The target is a Tox-URI2 domain-containing protein from Bacteroidota.

Target sequence: MAKHGNSLDNEKEHHLYAIHDRKEKDIFKYGISDKPIGKDGYSSRMREQINFLNAAVGIIRYVGEILIKGIIGRKKARQLEDEHIKAYERKKGRKPRGNRR

Starting binder: MTLEKAAAKGFLKSQLYDKGKITKKELDDAIIKIFKENKDNKAKLIKIFLDVFDNGLTDEEYTEEVANMDDKDEEIKNLIKLVRQ

The two are predicted to dock like this:
Amino acid sequence: MAKHGNSLDNEKEHHLYAIHDRKEKDIFKYGISDKPIGKDGYSSRMREQINFLNAAVGIIRYVGEILIKGIIGRKKARQLEDEHIKAYERKKGRKPRGNRR
Amino acid sequence: MTLEKAAAKGFLKSQLYDKGKITKKELDDAIIKIFKENKDNKAKLIKIFLDVFDNGLTDEEYTEEVANMDDKDEEIKNLIKLVRQ
């Protein structure tokens, strides 16, 4: 499949995911990826972040969840990600801890 | 070692794992070692790692940025070579 430019011109299929913090029972961050979802249920981008977070605390605390599949294009995927972050912010009064920009 | 290089090594090890070139234990041990080497800056290292991977680059695009980061780090150069095989 042809690669279209950088970020927002990317028209590949994306998915939206959440990384859950099992200790705090909270969503740590939302993210998007255009990489295939593997047999373990994670794309490489999700796995990279989850492995890094769990290694930092020395236990299996963070787990991933695919929220939406089949999102065509990075622009739409970013829009859906932003909508989820904003919905979280309305409910909690803050952004998820991993989405503080 | 700079924190940017530490995050880059964590990324490259994760790529090797995803490609089946190292085991899960080898990946976990490598990331634990990175945090031990940077123990006074764990929060900052986590932030750098997350910020790098939220910036919208594909894995291939970020690998190219890492390749251009500093051509004197032999460990990073060797890891990139392995990822590209």

All structures and binding outcomes here are computed predictions rather than measurements.

## Positions 56 and 60

What follows from changing the binder's G to Q at position 56 and E to W at position 60? G56, in a loop, grazes target S7, R74 and R78; E60 has no lasting contact.

Result: Predicted binding is essentially unchanged, so the starting binder remains the parent. Q56 makes a backbone hydrogen bond to target N6, while W60 finds no steady partner.

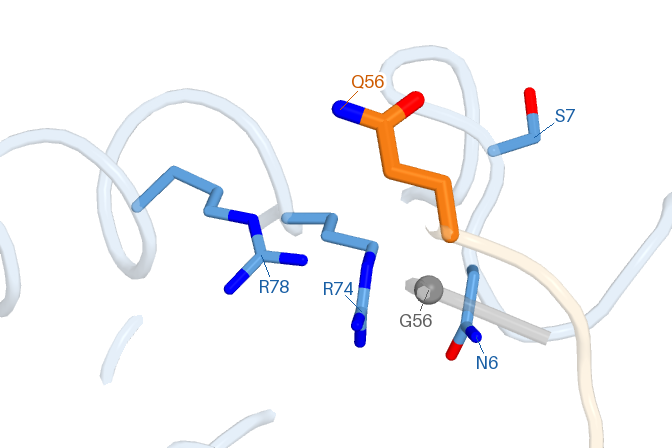
G to Q at position 56 near target N6, S7, R74 and R78, with the old residue gray, the new orange and the target blue. Dashes in these pictures mark polar contacts in a single prediction; the text goes by what most predictions agree on, which may be fewer bonds.

## Positions 27 and 35

In helix 2, L27 meets target N51, and F35 meets target F52 and A56. What about L to F at position 27 with F to L at position 35?

Result: The calculation is indifferent, and the parent stays. F27 gains contact with target F52 as L35 loses it, so the substitutions may cancel.

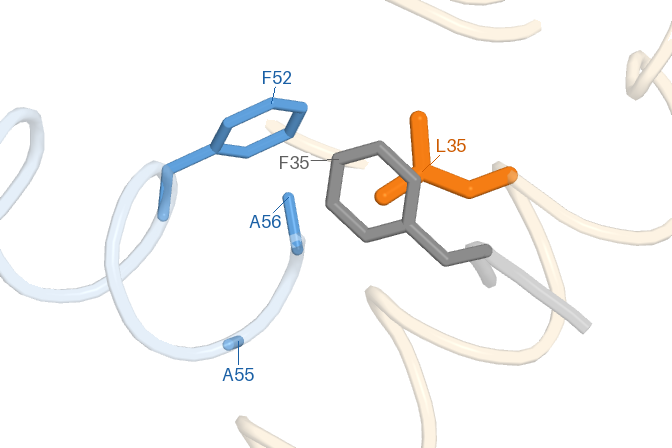
F to L at position 35, beside target F52, A55 and A56.

## Position 45

L45, in helix 3, brushes target F52. How does L to F at position 45 fare?

Result: The mutant is disfavored by the calculation and dropped. It cannot be placed reliably on the target, so crowding by the ring is only a guess.

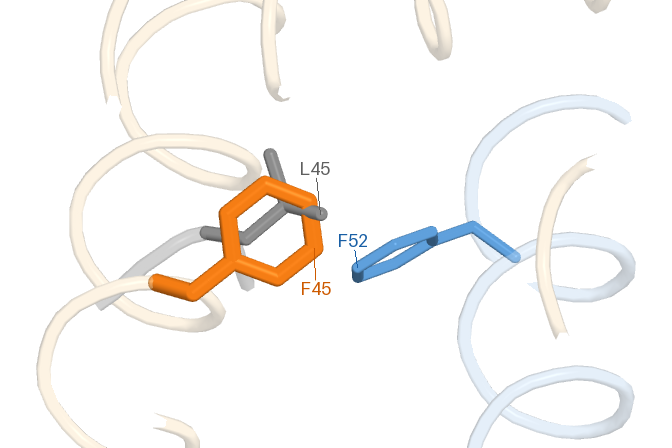
L to F at position 45, beside target F52.

## Position 54

D54 forms a salt bridge with target K29 and a backbone hydrogen bond to target R78. What does D to S at position 54 do?

Result: Predicted affinity holds about level, and the parent is retained. Serine loses both interactions, suggesting that neither is essential here.

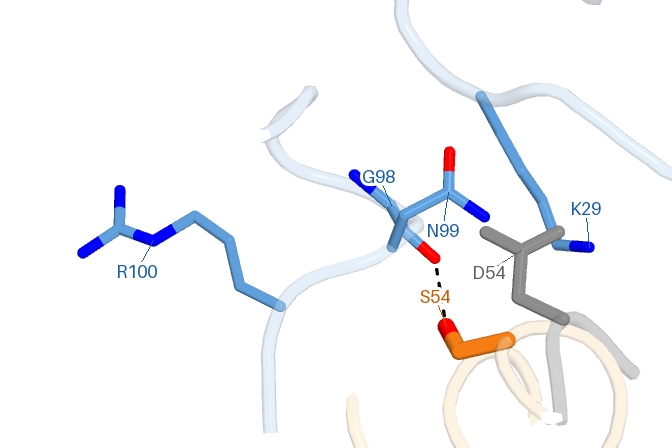
D to S at position 54 near target K29, G98 and N99, with the parent overlaid on the mutant's pose.

## Position 31

I31, in helix 2, rests against target F52 and A55. What happens with I to S at position 31?

Result: Predicted binding is stronger, and this mutant becomes the parent. S31 only skims those residues, while binder F35 gains contact with target A55. A smaller side chain may let the helix settle closer.

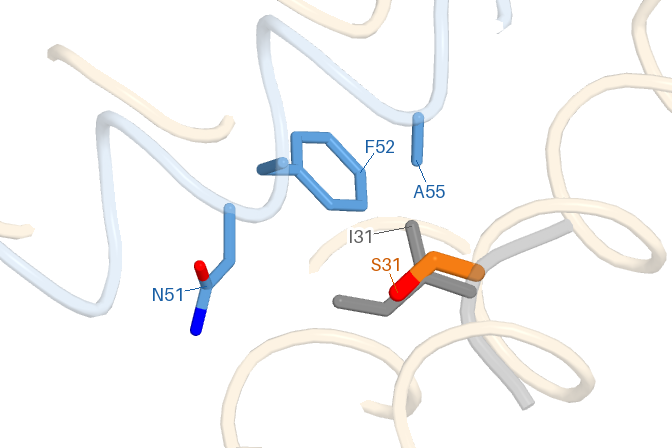
I to S at position 31, facing target N51, F52 and A55.

## Position 18

D18, in helix 1, pairs with target R47 but sits near the like charge of target E48. How does D to T at position 18 compare?

Result: The substitution is computed to be roughly neutral and is not kept. T18 lightly touches target S44 and E48; losing an attraction and a repulsion together may balance out.

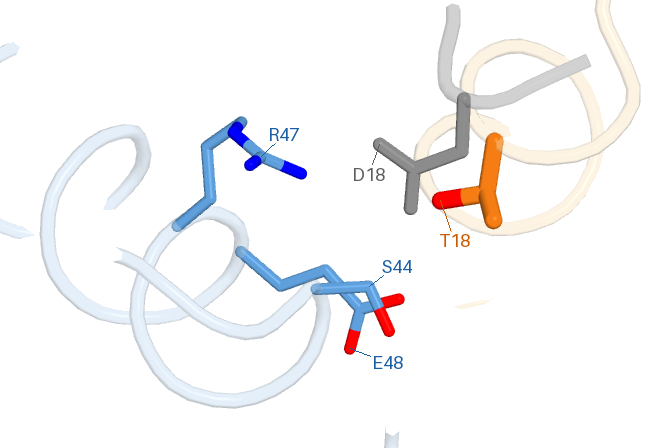
D to T at position 18, near target S44, R47 and E48.

## Positions 35 and 57

F35 covers target F52, A55 and A56, while loop residue L57 touches target H4 and makes backbone hydrogen bonds to target N6 and R45. What comes of F to Y at position 35 with L to Y at position 57?

Result: Predicted affinity rises, and both substitutions carry forward. Y35 keeps the packing and adds a hydrogen bond to target F52's backbone, whereas Y57 has no stable contact. That bond is a plausible cause, though the pair leaves the credit unassigned.

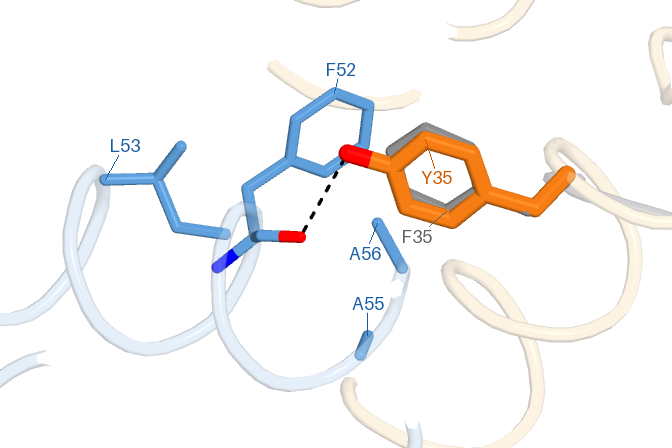
F to Y at position 35, against target F52, A55 and A56.

## Positions 57 and 59

Y57 lacks a steady partner, and D59, in helix 4, forms a salt bridge with target R45. Where do Y to I at position 57 and D to N at position 59 lead?

Result: Together they are predicted to impair binding, so the parent stands. I57 makes a backbone hydrogen bond to target N6, and N59 hydrogen-bonds to target E48. These may not repay the lost charge pair.

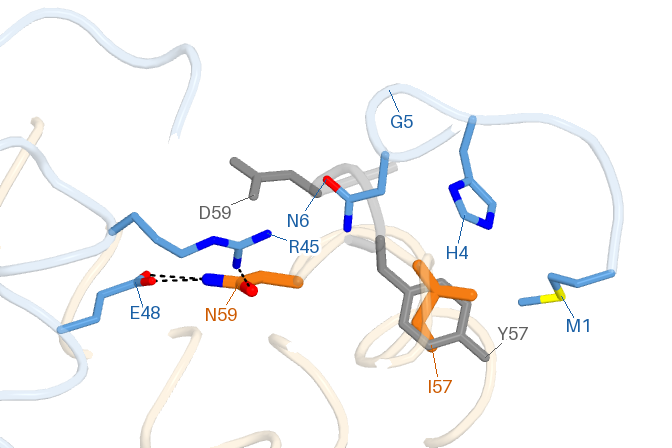
Y to I at position 57 and D to N at position 59, near target N6, R45 and E48.

## Positions 35 and 42

Y35 and K42 hydrogen-bond to the target backbone at F52 and A56, respectively. What about Y to F at position 35 with K to R at position 42?

Result: Predicted binding is weaker, and neither is kept. R42 preserves its bond, while F35 retains only the packing, which points tentatively to the missing hydroxyl.

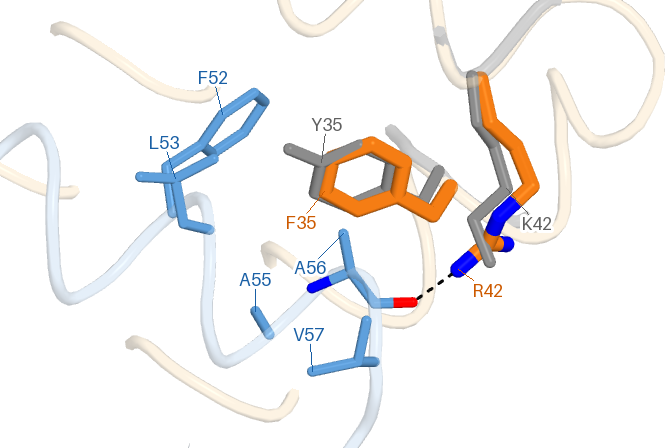
Y to F at position 35 and K to R at position 42, near target F52, A55 and A56.

## Position 35

How does Y to I at position 35 fare alone, replacing the tyrosine that bonds to target F52's backbone?

Result: The substitution is computed to be unfavorable, so Y35 stays. Isoleucine still touches target F52, A55 and A56 but offers no hydrogen bond, supporting a role for the hydroxyl-bearing ring.

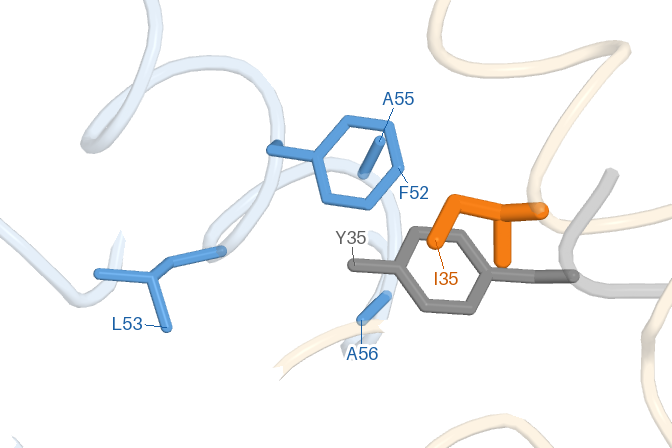
Y to I at position 35, against target F52, A55 and A56.

## Positions 14 and 18

In helix 1, S14 touches target E48, and D18 holds a negative charge near that same glutamate. What follows from S to Q at position 14 with D to T at position 18?

Result: The calculation favors this mutant, the new parent. Q14 lies against target E48 and hydrogen-bonds to its backbone, while T18 replaces the repulsion with a hydrogen bond. Threonine alone was neutral in an earlier parent, so Q14 or the combination probably matters.

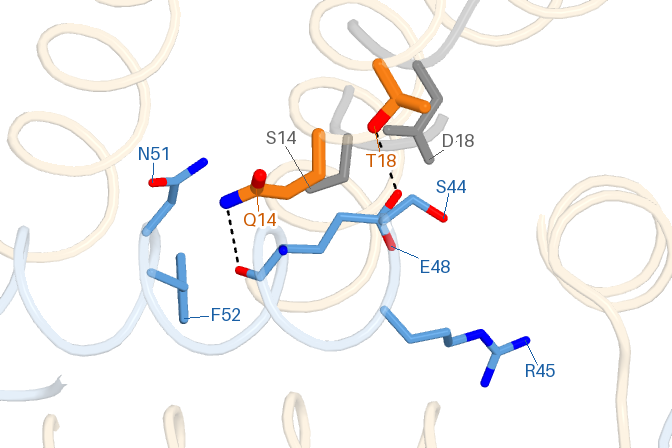
S to Q at position 14 and D to T at position 18, around target S44, E48 and N51.

## Position 53

F53, in helix 3, lies against target R45, E48 and Q49, with a backbone hydrogen bond to that arginine. What does F to Y at position 53 do?

Result: Predicted affinity rises sharply, and Y53 joins the parent. The backbone bond goes, but the ring keeps its neighbors and gains a hydrogen bond to target E48; binder D59 also pairs with target K35. A hydroxyl donor likely suits the glutamate's carboxylate.

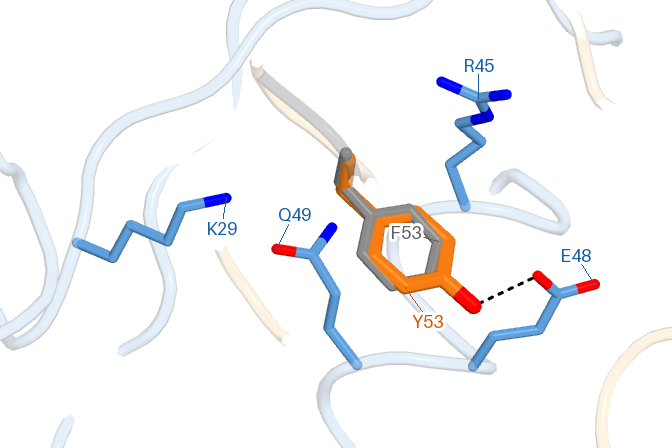
F to Y at position 53, among target K29, R45, E48 and Q49.

## Positions 31 and 45

S31 and L45 now both contact target F52. What happens with S to K at position 31 and L to A at position 45?

Result: The mutant is strongly disfavored by the calculation and set aside. With no trustworthy bound arrangement, contacts cannot explain why. Lysine might crowd target F52, or alanine might leave a cavity.

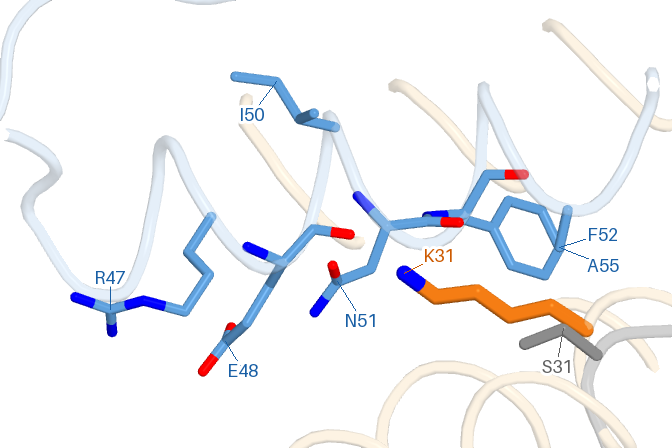
S to K at position 31 near target N51, F52 and A55, with the mutant overlaid on the parent's pose.

## Position 31 again

What about S to Y at position 31 alone, where serine adjoins target F52?

Result: Predicted binding is far weaker, and S31 remains. Y31 reaches target N51, F52 and A55, but binder D59 loses its salt bridge with target K35. Bulk here may displace the binder, consistent with serine's advantage over isoleucine.

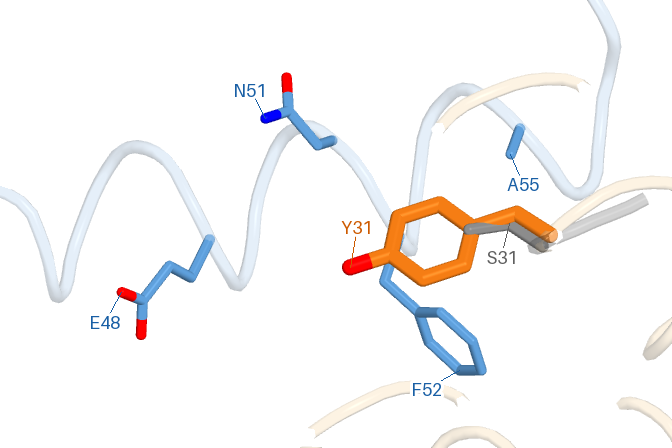
S to Y at position 31, facing target N51, F52 and A55.

## Positions 27 and 50

L27 contacts target N51, and L50, in helix 3, contacts target F28 and Q49. How do L to V at position 27 and L to F at position 50 compare?

Result: Predicted affinity falls, so both leucines stay. V27 scarcely reaches target N51, F50 spreads onto target K29 and L53, and binder D59 parts from target K35. Either shortened reach or added bulk could be responsible.

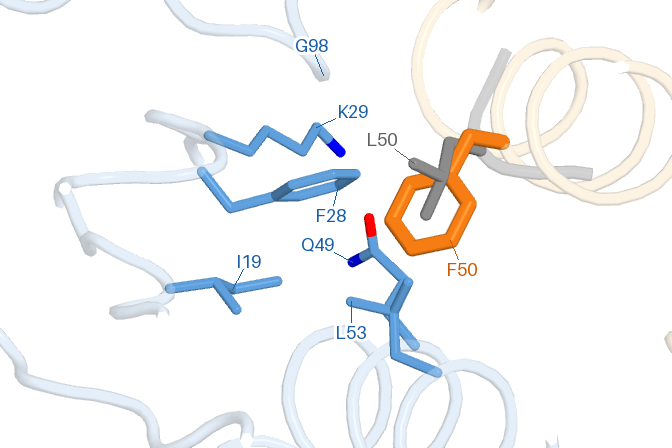
L to F at position 50, among target F28, K29, Q49 and L53.

## Position 14

Q14 rests on target E48 in the current parent. What comes of Q to A at position 14?

Result: The substitution is predicted to impair binding greatly and is discarded. A14 still touches target E48, though binder D59 loses target K35. The contacts explain little; glutamine's length and polarity may help position the binder.

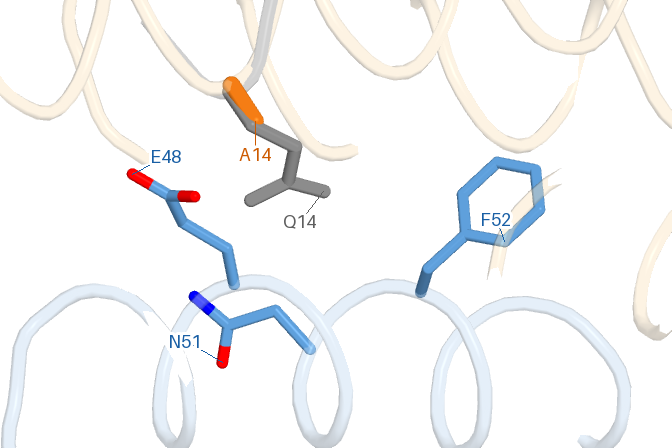
Q to A at position 14, near target E48, N51 and F52.

## What the target wants

The best design is the mutant that introduces Y53, which also carries Q14, T18, S31, Y35 and Y57. Its predicted binding is far stronger than the starting binder's, and its interface is modelled with confidence.

Final binder: MTLEKAAAKGFLKQQLYTKGKITKKELDDASIKIYKENKDNKAKLIKIFLDVYDNGYTDEEYTEEVANMDDKDEEIKNLIKLVRQ

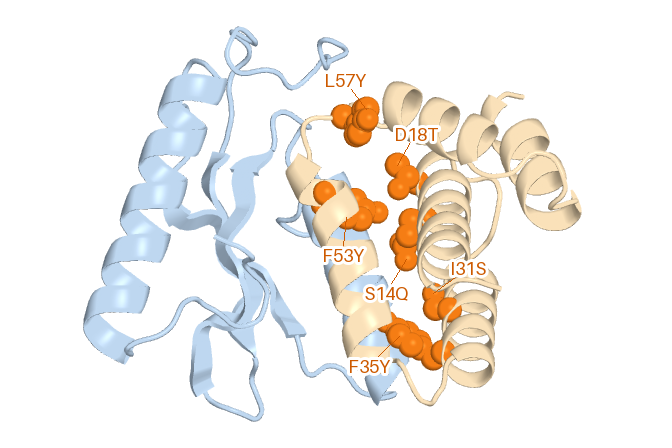
The final complex, with the target pale blue, the binder pale orange and side chains that differ from the start as orange spheres.

The predictions favor neutral hydrogen-bonding side chains around target E48: binder Y53 and Q14 most clearly, accompanied by Q15 and T18. Over target F52, A55 and A56, they favor tyrosine at binder position 35, which both packs and bonds to backbone, beside a small residue at position 31.

Leucine remains a sound choice at binder positions 27, 45 and 50, as does aspartate at 59, facing target K35 and R45, although much of that evidence comes from paired substitutions. Binder position 54 appears more tolerant. The calculations argue against bulk at position 31, phenylalanine at 45, alanine at 14, and removing the hydroxyl at 35 or 53.